The starting design is an 81-residue helical minibinder that rests mainly its first two helices against the target, a YCII-related domain protein from Actinomycetes.

Target sequence: MSSYLLSVYNPAGSHEREFGPYPNAADMEAAFARTAEFNEFLQNSGTLVFAAGLSAPTLGVTVAPDGALIDGPAFHAESYLGGFWIIRAADFDVATRIAAQAAVACGGKVEVRQMESPED

Starting design: PSEEEIREKAEQLAEMLRAIAPYNPEFIIRSALSYVVSYHRRRGFSREELRRVMEEAFELAGVDIEEFPELKEEVLDRYFR

The binder's Met16, Ile20, Ile28, Ser31, Ala32 and Tyr35 gather around Phe32 on a target helix. The far end of binder helix 2 lies along target residues 14 to 18, while helix 4 reaches the target's Ser55, Ala56 and Leu59. Every structure here is a model, and every outcome is computed rather than measured.

## Ile28Tyr

Is there room for tyrosine at binder position 28, where isoleucine on helix 2 touches the target's Phe32, Thr35 and Ala36? Computed binding drops sharply. The tyrosine hydrogen-bonds to target Asn39 but leaves Phe32, and binder Phe27 loses its own contact with Asn39. The new bond probably cannot repay the lost packing.

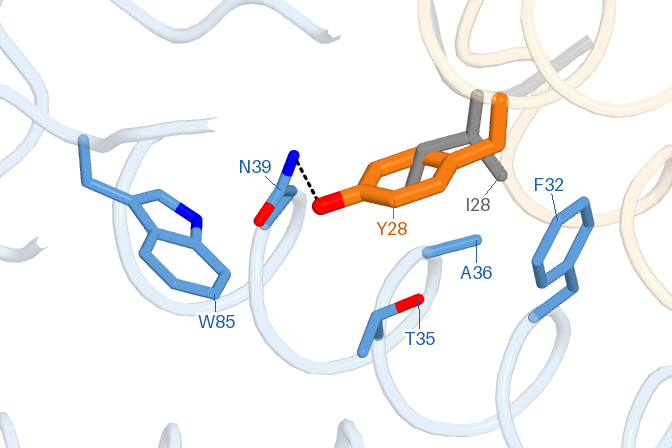
Ile28Tyr near Phe32, Thr35, Ala36 and Asn39, with the old side chain gray, the new one orange and target residues blue. Each close-up shows one of several predicted models, with close polar atoms joined by dashes; only those that persist from model to model count as bonds in the text.

## Ser31Tyr

Could tyrosine make more of target Phe32 than the binder's small Ser31, which lies against it? The calculation strongly disfavors the swap and finds no reliable placement for the binder. The ring may be too big for this spot.

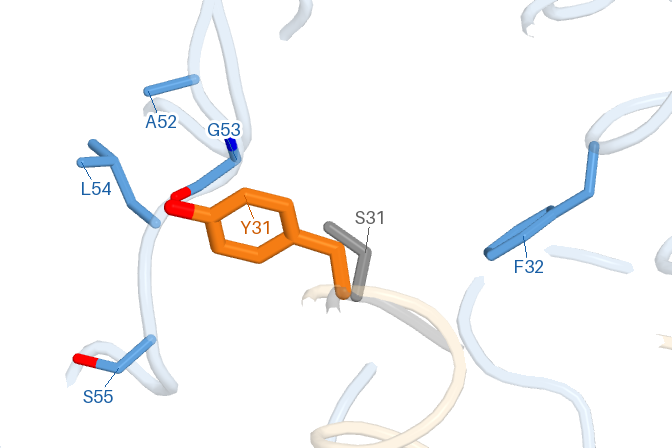
Ser31Tyr overlaid on the earlier pose, near target Phe32, Ala52 and Gly53.

## Arg43Pro

Binder Arg43 has no lasting contact with the target, so can it become proline? The mutation is expected to reduce affinity greatly, and the binding pose becomes uncertain. Contacts don't explain this, but proline lacks a backbone amide hydrogen and may distort the end of helix 2.

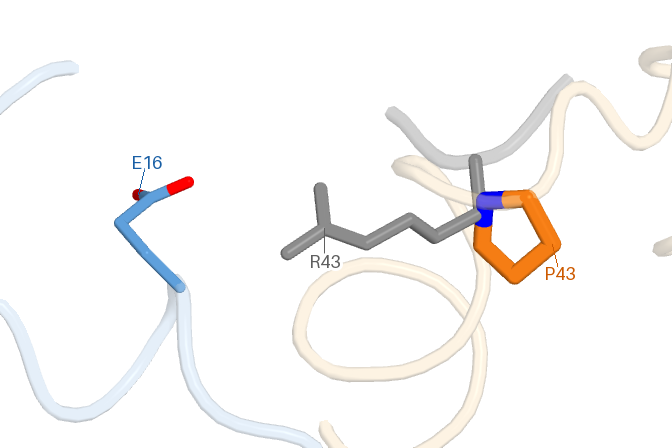
Arg43Pro overlaid on the earlier pose, near target Glu16.

## Tyr35Leu

Can leucine stand in for binder Tyr35, which hydrogen-bonds to target Asn10 and nestles among Ser14, His15, Gly20, Pro21, Met28 and Phe32? Computed binding falls steeply, leaving no convincing complex. Shorter and without a hydroxyl, leucine presumably can neither fill this pocket nor satisfy its polar partner.

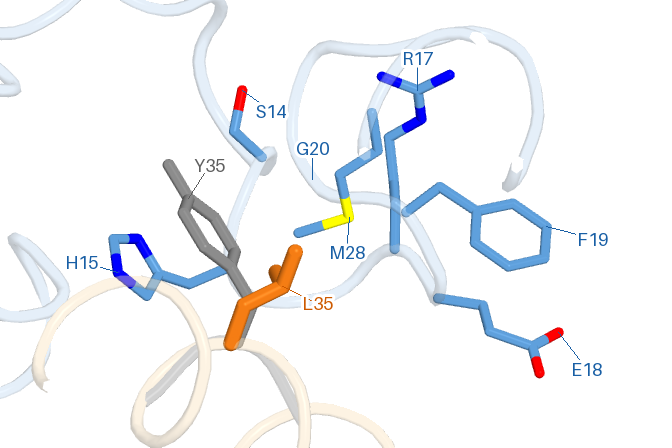
Tyr35Leu superimposed on the earlier pose, by target Ser14, His15, Gly20 and Met28.

## Pro22Glu

What does glutamate do in place of Pro22, which only grazes target Glu40 from binder helix 1? Computed binding goes down. The glutamate finds no stable partner on the target, so the cause is unclear, though added negative charge near Glu40 could contribute.

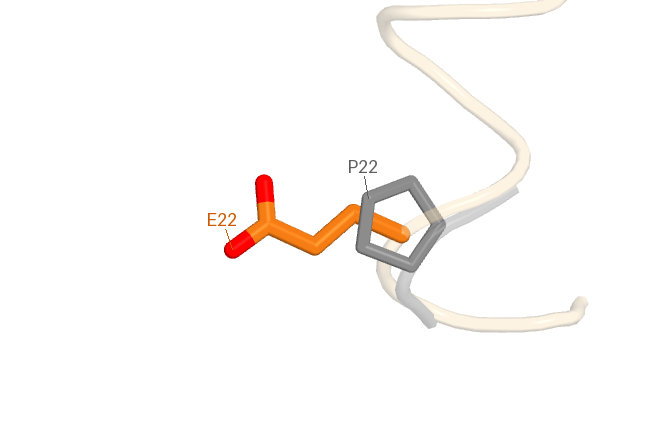
Pro22Glu, with no target residue near enough to draw.

## Ala32Glu

Binder Ala32 rests its methyl group on target Phe32, but would glutamate fit there too? A large loss of affinity is predicted, and the model cannot settle on a pose. Burying a longer, charged side chain against a nonpolar ring is likely costly.

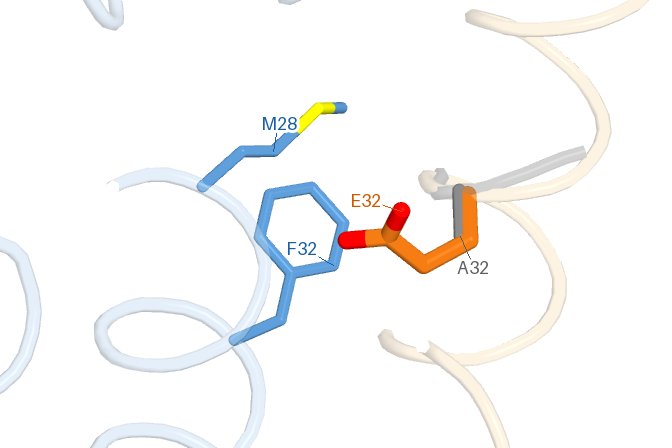
Ala32Glu overlaid on the earlier pose, beside target Met28 and Phe32.

## Tyr35Phe

What if binder Tyr35 becomes phenylalanine, keeping the ring that meets target Met28 and Phe32 but shedding the hydroxyl that can bond to Asn10? The variant is heavily disfavored by the calculation, with no trustworthy pose. Together with the leucine result, this suggests that the pocket needs the hydroxyl as well as nonpolar bulk.

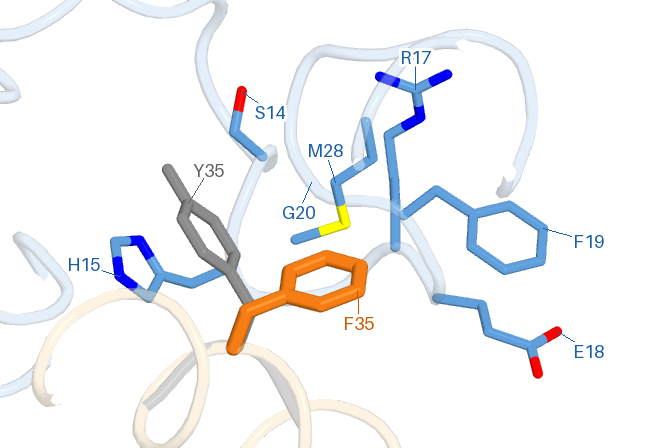
Tyr35Phe set on the earlier pose, among target Ser14, His15, Gly20 and Met28.

## Tyr39Ala

Would alanine suffice at binder position 39, where tyrosine lies along the target's Glu16, Arg17 and Glu18? Computed binding goes far down, and the binder's placement is unresolved. Even charged residues offer carbon surfaces for a ring to cover, and a methyl group probably cannot reach them.

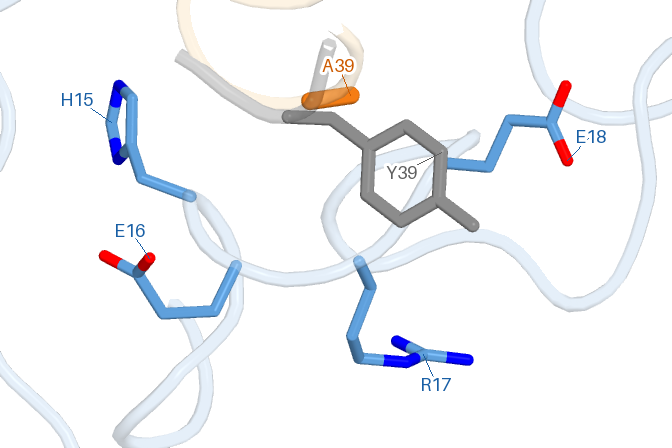
Tyr39Ala overlaid on the earlier pose, alongside target Glu16, Arg17 and Glu18.

## Ile20Val

Binder Ile20 presses on target Phe32 from helix 1, so how does valine, one carbon smaller, compare? It is expected to reduce affinity substantially. No dependable pose emerges, but that carbon may be needed to close the packing around Phe32.

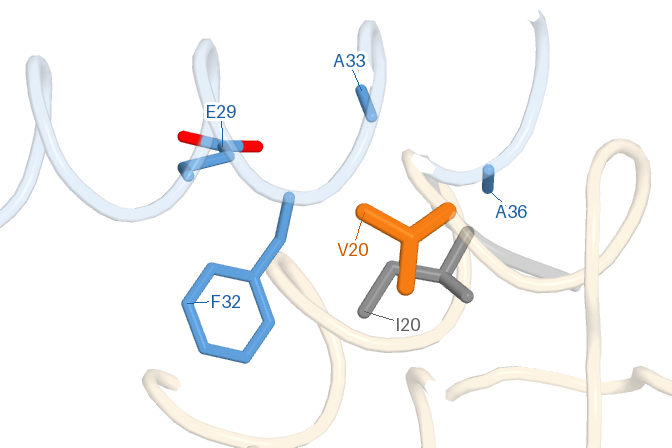
Ile20Val superimposed on the earlier pose, facing target Phe32, Ala33 and Ala36.

## Ser31Ile

Would nonpolar isoleucine suit target Phe32 better than its current neighbor, binder Ser31? The calculation comes out strongly against it and yields no clear arrangement of the pair. Since tyrosine fares similarly, crowding seems the likeliest reason.

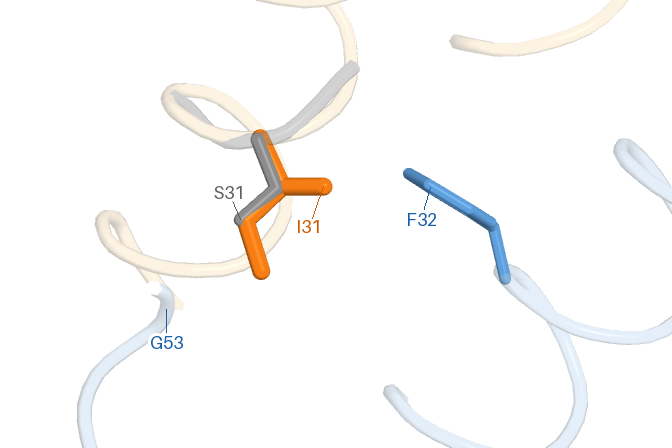
Ser31Ile set on the earlier pose, near target Phe32 and Gly53.

## Ser38Gln

Can glutamine take over from binder Ser38, which touches target His15 and hydrogen-bonds to its backbone? Computed binding declines. Glutamine still touches His15 but drops the hydrogen bond, while binder Tyr35 loses target Ser14 and binder Tyr79 loses both its packing and its bond with target Ala56. The longer side chain may nudge the whole binder out of position.

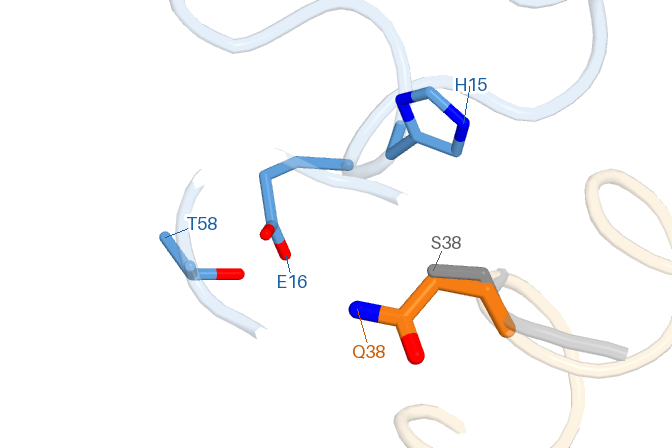
Ser38Gln with the target's His15, Glu16 and Thr58.

## Phe27Met

How does flexible methionine do in place of binder Phe27, whose ring covers the target's Asn39, Ala51 and Ala52? Predicted affinity is much lower, and the complex is poorly defined. This patch may need a broad, rigid surface that methionine cannot supply.

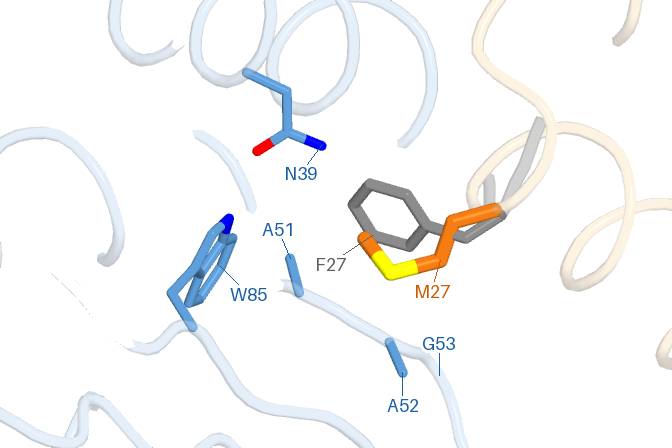
Phe27Met overlaid on the earlier pose, by target Asn39, Ala51 and Ala52.

## Tyr23His

What happens when histidine replaces Tyr23, which lies against the target's Ala36, Glu37 and Glu40 at the end of binder helix 1? Computed binding goes up, and this variant replaces the starting design as the best design so far. Histidine keeps those contacts and adds a hydrogen bond to Glu40. The gain plausibly comes from a compact ring that can pack while donating a hydrogen bond to the carboxylate.

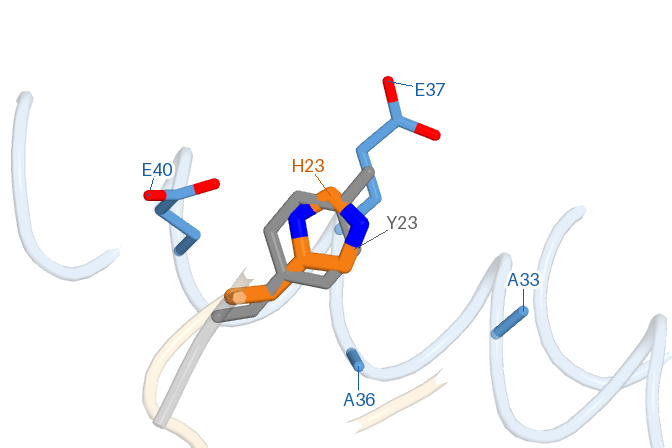
Tyr23His with the target's Ala36, Glu37 and Glu40.

## Tyr39Glu

With His23 carried forward, can glutamate replace binder Tyr39 against the target's Glu16, Arg17 and Glu18? The calculation disfavors it by a wide margin, and no firm pose results. As with alanine, losing the ring is the probable cause, and the two target glutamates may also repel the new charge.

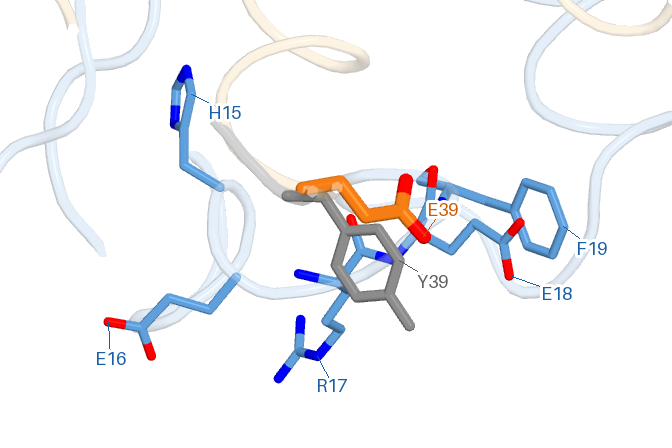
Tyr39Glu superimposed on the earlier pose, alongside target Glu16, Arg17 and Glu18.

## Ile20Phe

Does target Phe32 prefer phenylalanine to the binder's Ile20, which now leans on it? Computed binding plunges relative to the best design so far, with the pose left in doubt. Valine seems too small and phenylalanine too large, pointing to a close fit for isoleucine.

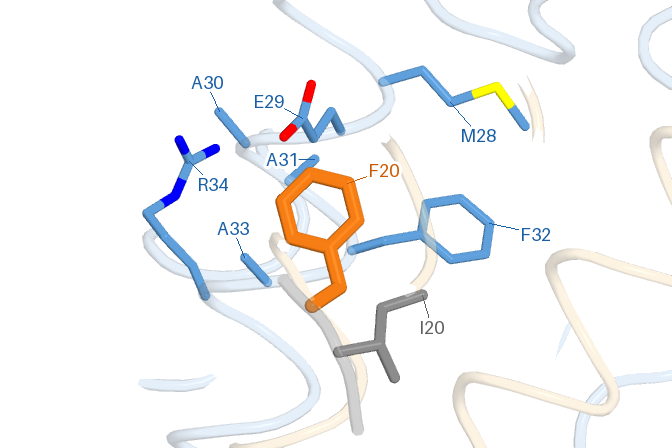
Ile20Phe set on the earlier pose, near target Glu29, Phe32 and Ala33.

## Glu15Arg

Glu15 on binder helix 1 sits near the target's Glu29, so what follows from making it arginine? The mutation is expected to enhance affinity, and it joins His23 in the best design so far. Arginine lies against Glu29 and forms a salt bridge with it. Elsewhere, binder Ile28 gains contact with target Asn39, and binder Ser31 parts from target Phe32. Turning repulsion into attraction most likely explains the improvement.

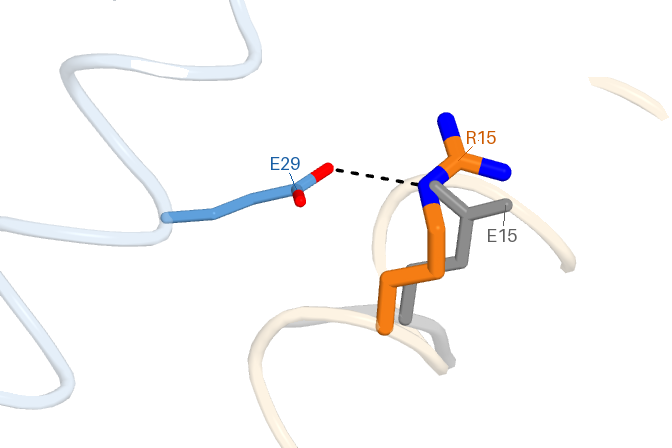
Glu15Arg with the target's Glu29.

## Phe27Val

Could compact valine serve where binder Phe27 meets the target's Asn39, Ala51 and Ala52? Computed binding ends up far below that of the best design so far, and the binder cannot be placed with confidence. As with methionine, being nonpolar appears insufficient without the ring's shape.

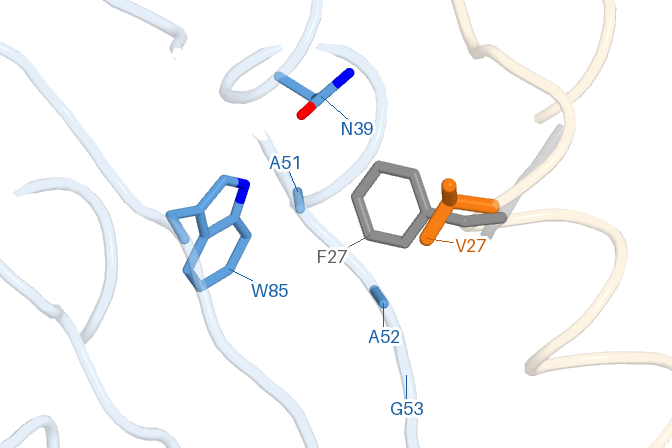
Phe27Val overlaid on the earlier pose, by target Asn39, Ala51 and Ala52.

## What this target wants

The best design overall carries Glu15Arg/Tyr23His. Its interface is modeled with confidence, and its predicted binding is far better than that of the starting design.

Final sequence: PSEEEIREKAEQLARMLRAIAPHNPEFIIRSALSYVVSYHRRRGFSREELRRVMEEAFELAGVDIEEFPELKEEVLDRYFR

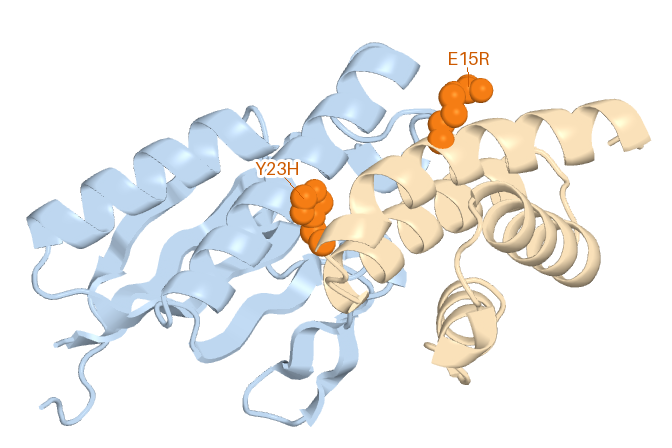
The final complex, with the target pale blue, the binder pale orange and the side chains of Arg15 and His23 as orange spheres.

The predictions favor a closely fitted nonpolar core around target Phe32, with isoleucine at binder positions 20 and 28 and small residues at 31 and 32. Around that core they favor aromatic rings on the binder: Phe27 over target Ala51 and Ala52, Tyr39 along target residues 16 to 18, and Tyr35 with its hydrogen bond to target Asn10. Short, polar serine at binder position 38 suits the backbone of target His15.

The computed gains come from binder helix 1, where side chains can complement the target's acidic residues: a positive charge at 15 for Glu29, and a hydrogen-bonding ring at 23 for Glu40. The calculations argue against resizing the core residues, removing the rings at binder positions 27, 35 or 39, dropping the Tyr35 hydroxyl or lengthening Ser38. They also disfavor glutamate at 22, 32 or 39, and proline at 43, even though that position makes no steady contact with the target.